User: The target is futalosine hydrolase from Streptomyces: MISAGIGGGFSGVVDVGGVVVADEIVAADLGAETADGFASVTDLGFGTVRHLPPPELVRAVADATGAVRGSVLTVSTVTGSAARASVLRKAHPRAAAEAMEGFGVAEAAVRLGVPVIEVRGVSNLVGPRERETWRIGDALGVLGDALGAMAPVIDRWRASL

The starting nanobody, numbered sequentially, is: QVQLVESGGGLVQAGDSLRLSCAASGRTDSIRLAGWFRQALGKEREFVAVISLGSGLSYYTDSVKGRFTISRDNAKNTVYLQMNSLKPEDTAVYYCARLNSVNGSGVFLPERWDYWGQGTQVTVSS

This is the structural model for those sequences.
């Protein structure tokens, strides 16, 4: 199962026009605020907030596409400030990109008993929402190239199972 | 040099579906992106959806995700907008657009787009 789309990149990890492949898919907004700060649903003992795509597949996709490997954070509200971006980076030191769908797709893949991979074309850096500067066209282009390059990799990996 | 002809607008009730079409003619070989915008009475023209004509990958404004689908038929030089689960707030004139450059910023900004259709009215009654 492939989760693919546009995302925000974390500054210093990936540039606008880059591609990210998730080695970890994280639900960044699932949990509770406590006296000691944010606690995830996993911290509270109610479930999982992360999924790990197959490591060999992630490596092969990254090699074929030139994608940056890292955590892709799933959020329910798009990050719109430098302060919130800093909080996310501190909580997730390996964060490379932010999107809204990856954890939901990973949950569906687990229920179906199939592997998942997430790939994002980066249209903007995570931070203030200056939507007029977002490079959606560039991100769609690089994502299209990445999906083309990873198709034979996925086919070979599937055949090797 | 490029002409865009929209069709498929009309008056429908909330919950109904409509499919808009946008046929392009003329010198289309340099066009990379196709999009849909809409303009409600008294409001600025706003971005709805974009599709890469090469890859078929698309992007949507938040208010239409899961309800609208942009698609293309490159053989017919035609782009579609399938609009499901229509709401009164979807009422607008819908414009199709084409953009030559893939690498430009600001696809949300109407002034960045090279070619425009004449618009087709979509009215969703409650």

All structures and binding effects here, however plausible, are predicted rather than measured.

What does the binder edit G106H do?

Model: Gly106, in CDR3, makes backbone hydrogen bonds with target Glu132 and Trp134. The edit is predicted to be beneficial and is carried forward. His106 bonds to the target's Thr133 backbone and rests against Thr133 and Arg135, probably covering loop surface that glycine cannot. Binder Lys65 and Ser105 also gain links to target Glu101 and Gly137, respectively.

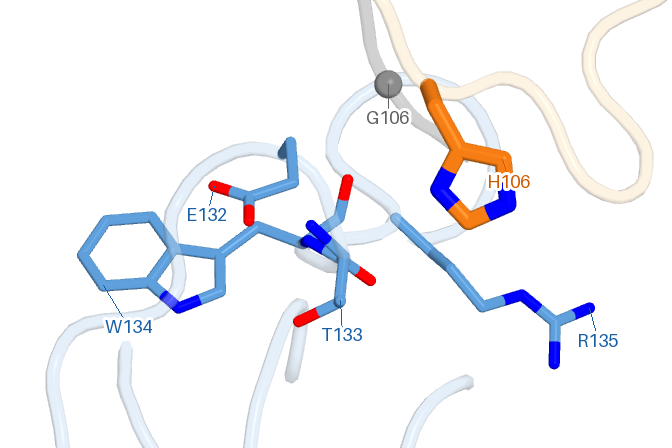
G106H, with the old residue gray, the new orange, and target Glu132 to Arg135 blue. Here and below, any dashes link polar atoms that lie close in one sampled model; a bond that most other predictions lack is treated as absent in the text.

User: And G104I?

Model: Gly104, in CDR3, grazes target Arg135 and Asp138. This mutant ranks far worse than the running best. It has no reliable pose, so contacts offer no explanation; perhaps the loop needs glycine's flexibility.

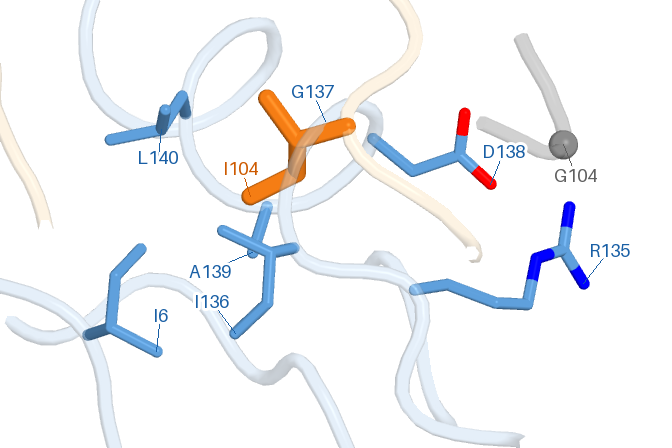
G104I overlaid on the earlier pose, near target Ile6 and Arg135 to Leu140.

User: What about S55G with F108A?

Model: Ser55, in CDR2, brushes target Gly144, while Phe108, in CDR3, lies against target Arg131 and Trp134. The calculation strongly disfavors the pair and cannot place the binder confidently. Losing hydrophobic bulk may matter, but neither edit is isolated.

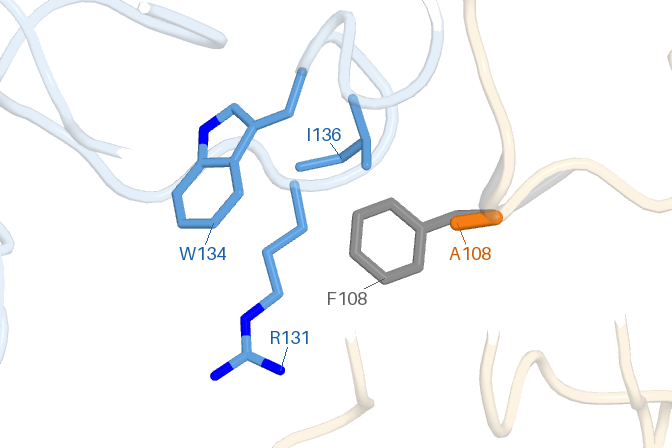
F108A overlaid on the earlier pose, beside target Arg131, Trp134 and Ile136.

User: How do S55H and V102S fare?

Model: Ser55 only skims target Gly144, as CDR3's Val102 does target Gly137 and Asp138. The mutant is expected to be a stronger binder and becomes the running best. His55 settles against the target's helical Gly144 and Asp145, hydrogen bonding to the latter, while Ser102 has no stable contact. Binder His106 also bonds to target Arg135. Histidine's longer reach plausibly helps, though either edit could contribute.

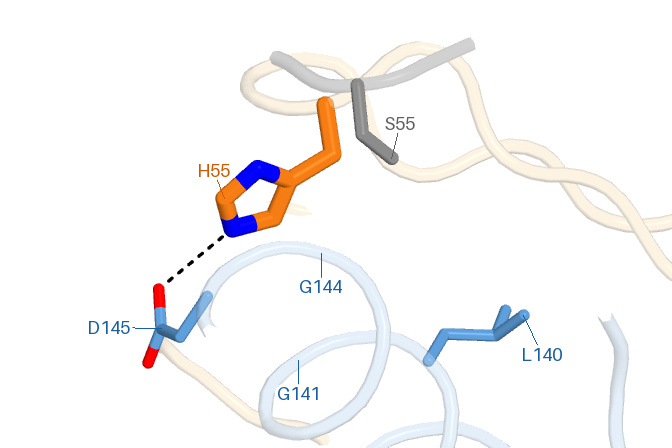
S55H beside target Leu140, Gly141, Gly144 and Asp145.

User: What happens with S105P?

Model: Ser105, in CDR3, contacts target Arg135 and Asp138 and pairs its backbone with target Ile136. Proline is predicted to be deleterious. It retains Arg135 and is modelled with backbone bonds to target Ile136 and Gly137, but loses Asp138. Its rigid ring or missing hydroxyl may be responsible.

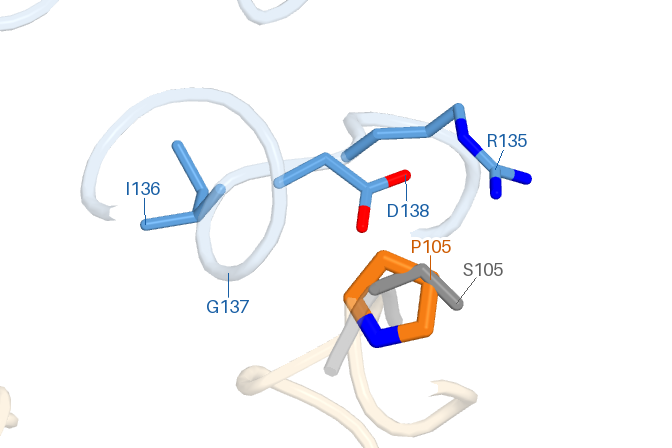
S105P beside target Arg135 to Asp138.

User: And H106R with F108I?

Model: His106 touches target Thr133 and hydrogen bonds to Arg135 and the Glu132 backbone; Phe108 covers target Arg131, Trp134 and Ile136. The pair ranks better, and both edits are kept. Arg106 retains only Thr133, and Ile108 retains Arg131 and Ile136. These sparser contacts do not explain the gain.

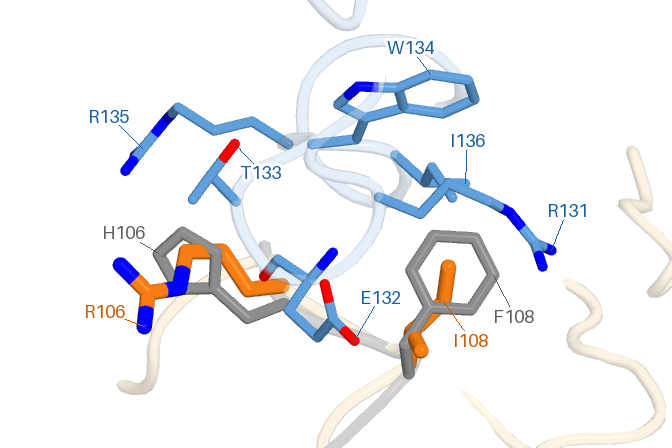
H106R and F108I along target Arg131 to Ile136.

User: What do R32K and R106G do?

Model: Arg32, in CDR1, has no lasting target contact; Arg106 leans on target Thr133. The calculation disfavors this mutant. Lys32 remains unengaged, and Gly106 merely grazes target Glu132 and Trp134. Despite new contacts elsewhere, binder Ser105 loses both backbone bonds and binder Ile108 leaves target Ile136, suggesting that the side chain at 106 helps position CDR3.

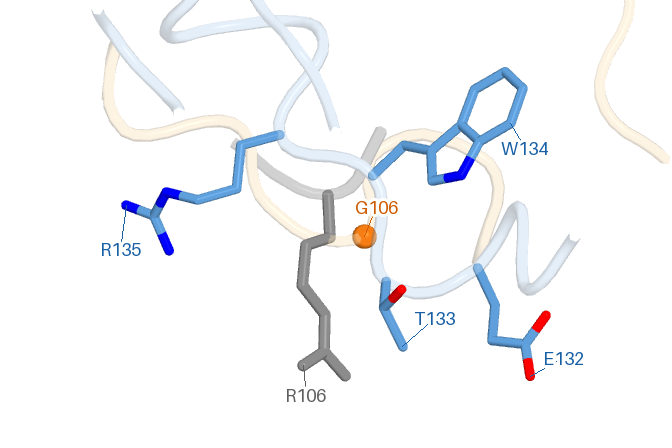
R106G beside target Glu132 to Arg135.

User: How about L57Q with S105T?

Model: Leu57, in CDR2, meets the target's helical Leu143 and Leu147. Ser105 now touches target Arg135 and hydrogen bonds to Ile136, Gly137 and Asp138. A much weaker binder is expected. Gln57 still reaches both leucines, but its polar amide probably suits them poorly, and Thr105 keeps only the Gly137 bond. Either loss could be costly.

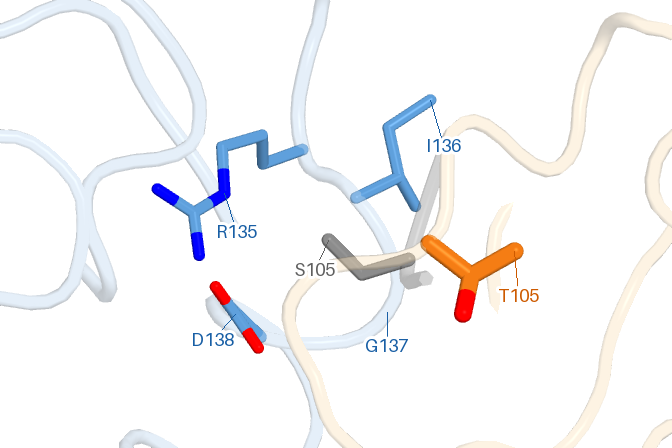
S105T beside target Arg135 to Asp138.

User: And H55S with I108S?

Model: His55 engages target Gly144 and Asp145; Ile108 sits against target Arg131 and Ile136. Together the edits are predicted to be very damaging. Ser55 hardly reaches Gly144, and Ser108 only skims target Arg131 and Glu132. Serine seems too small at one or both sites.

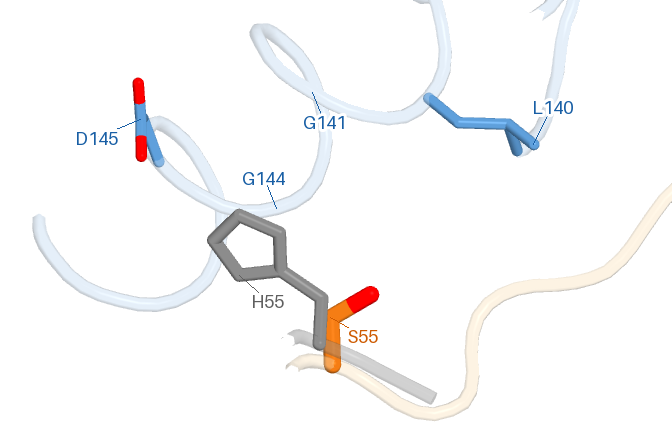
H55S beside target Leu140, Gly141, Gly144 and Asp145.

User: What about R32K with Y59T?

Model: Arg32 has no steady partner, while Tyr59, in CDR2, rests on target Ile6 and Ile136. This mutant ranks worse. Lys32 stays unengaged and Thr59 touches both isoleucines, perhaps covering them less fully than a ring does. Binder His55 also loses its bond to target Asp145, although binder Lys65 gains a salt bridge to target Glu101.

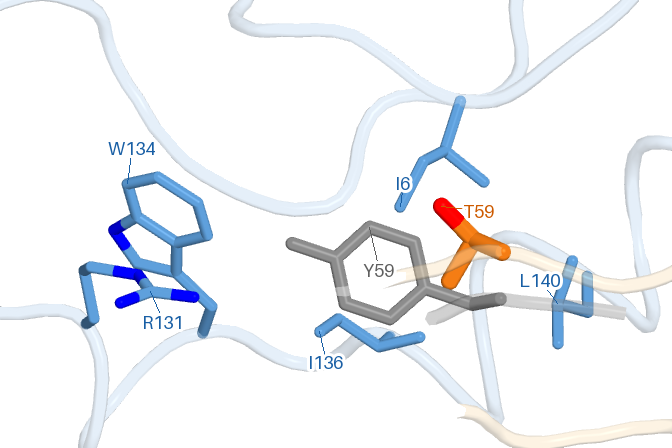
Y59T among target Ile6, Arg131, Trp134, Ile136 and Leu140.

User: How does S105P fare on the current running best?

Model: Ser105 engages target Arg135 through Asp138, including a hydrogen bond to that aspartate. Proline is again disfavored by the calculation. It contacts all four residues but lacks the Asp138 bond, which suggests that the serine hydroxyl matters.

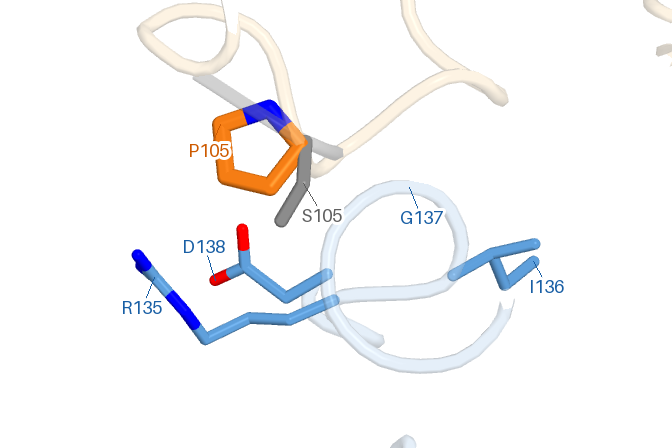
S105P with target Arg135, Ile136, Gly137 and Asp138.

User: And H55S with R106G?

Model: His55 holds target Gly144 and Asp145, and Arg106 touches target Thr133. The pair ranks far worse. Ser55 loses Asp145. Gly106 bonds to the target's Trp134 backbone and other contacts appear, but binder Ser105 loses its backbone bonds and binder Ile108 slips off target Ile136. Both loops probably fit less well.

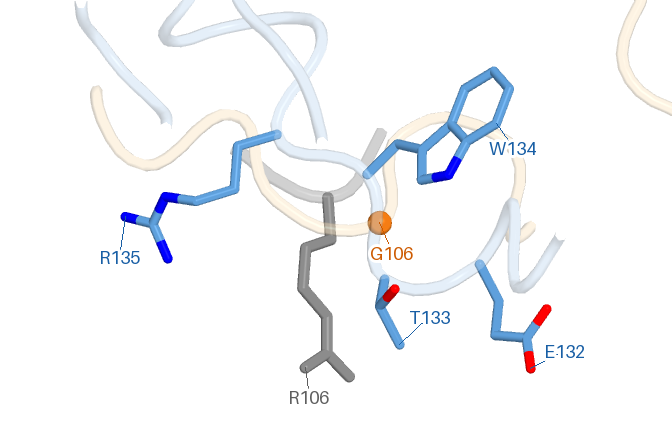
R106G with target Glu132, Thr133, Trp134 and Arg135.

User: What do Y59H and R106T do?

Model: Tyr59 covers target Ile6 and Ile136; Arg106 meets target Thr133. The combination is predicted to be strongly deleterious. Those contacts all persist, Thr106 adds a bond to the target's Glu132 backbone, and binder Asp62 forms a salt bridge with target Arg131. Contacts therefore leave the drop unexplained, though histidine may be too polar for the isoleucines.

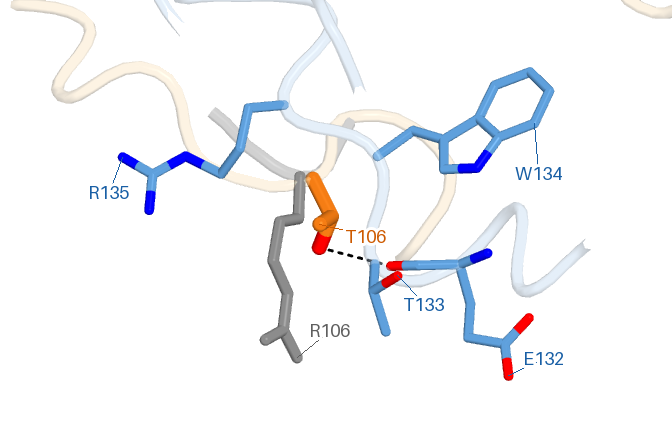
R106T beside target Glu132 to Arg135.

User: What about I108L?

Model: Ile108 lies against target Arg131 and Ile136. The edit is predicted to be neutral, so the running best is unchanged. Leucine keeps both contacts, suggesting that size and hydrophobicity matter more than branching.

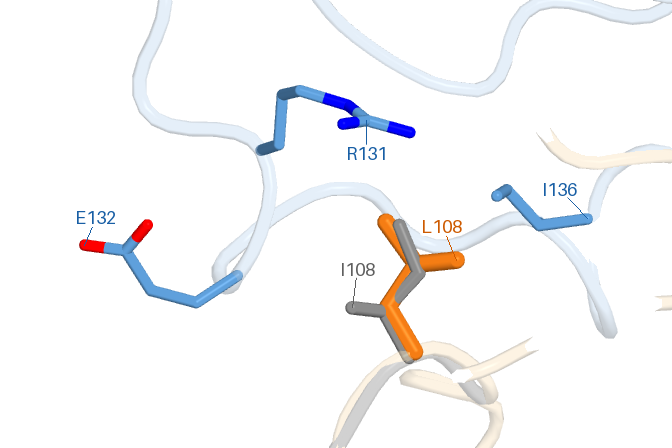
I108L beside target Arg131, Glu132 and Ile136.

User: And R106N with V107I?

Model: Arg106 contacts target Thr133, and its CDR3 neighbor Val107 contacts target Ile136. This mutant is expected to bind far more weakly. Both contacts survive, and Asn106 bonds to the target's Glu132 backbone. Yet, alongside other gains, binder Ser105 loses its backbone bonds and binder Ile108 trades Ile136 for Glu132. Either edit may shift CDR3 out of place.

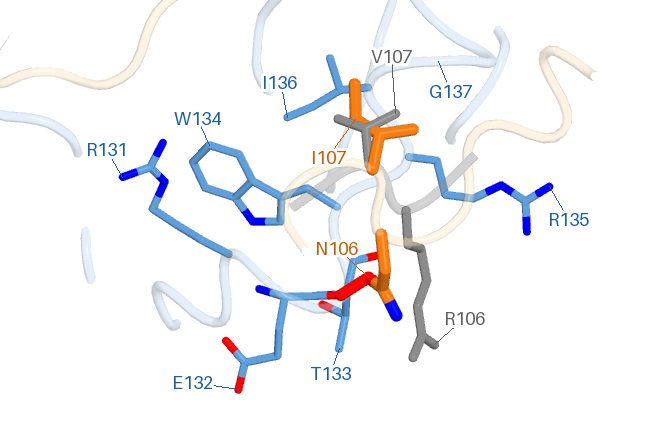
R106N and V107I along target Arg131 to Gly137.

User: How do H55E and S58M fare?

Model: His55 engages target Gly144 and Asp145, while CDR2's Ser58 brushes target Leu140. The mutant ranks worse. Met58 adds no contact, and Glu55 only grazes Gly144. Repulsion from the acidic Asp145 is plausible, though the edits are not separated.

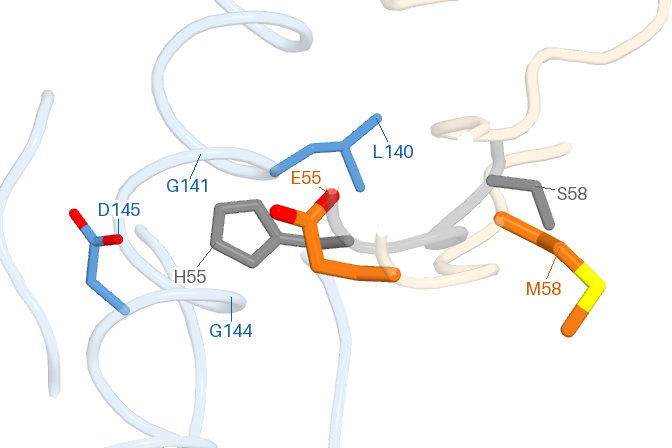
H55E and S58M near target Leu140, Gly141, Gly144 and Asp145.

User: Which design is best overall, and what does this target want?

Model: The best carries S55H, V102S, G106R and F108I, and ranks far better than the start: QVQLVESGGGLVQAGDSLRLSCAASGRTDSIRLAGWFRQALGKEREFVAVISLGHGLSYYTDSVKGRFTISRDNAKNTVYLQMNSLKPEDTAVYYCARLNSSNGSRVILPERWDYWGQGTQVTVSS

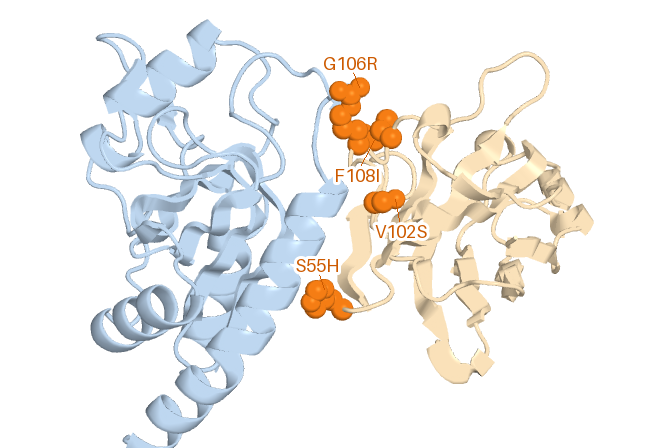
The final complex, with the target pale blue, the binder pale orange and changed side chains as orange spheres.

In CDR2, the predictions favor His55 reaching target Asp145, Leu57 against target Leu143 and Leu147, and Tyr59 over target Ile6 and Ile136. The binder's framework Asp62 adds a salt bridge to target Arg129.

In CDR3, they favor glycine at 104, Ser105 bonding to target Ile136, Gly137 and Asp138, and a long side chain such as Arg106 on target Thr133. Hydrophobic residues complete the interface: Val107 on target Ile136, isoleucine or leucine at 108 on target Arg131 and Ile136, and Leu109 on target Glu132.

They disfavor isoleucine at 104 and proline at 105. Paired edits also argue, less certainly, against small or acidic residues at 55, polar replacements at 57 and 59, and smaller residues at 106 and 108. Extra contacts do not appear to compensate when binder Ser105 loses its backbone pairing.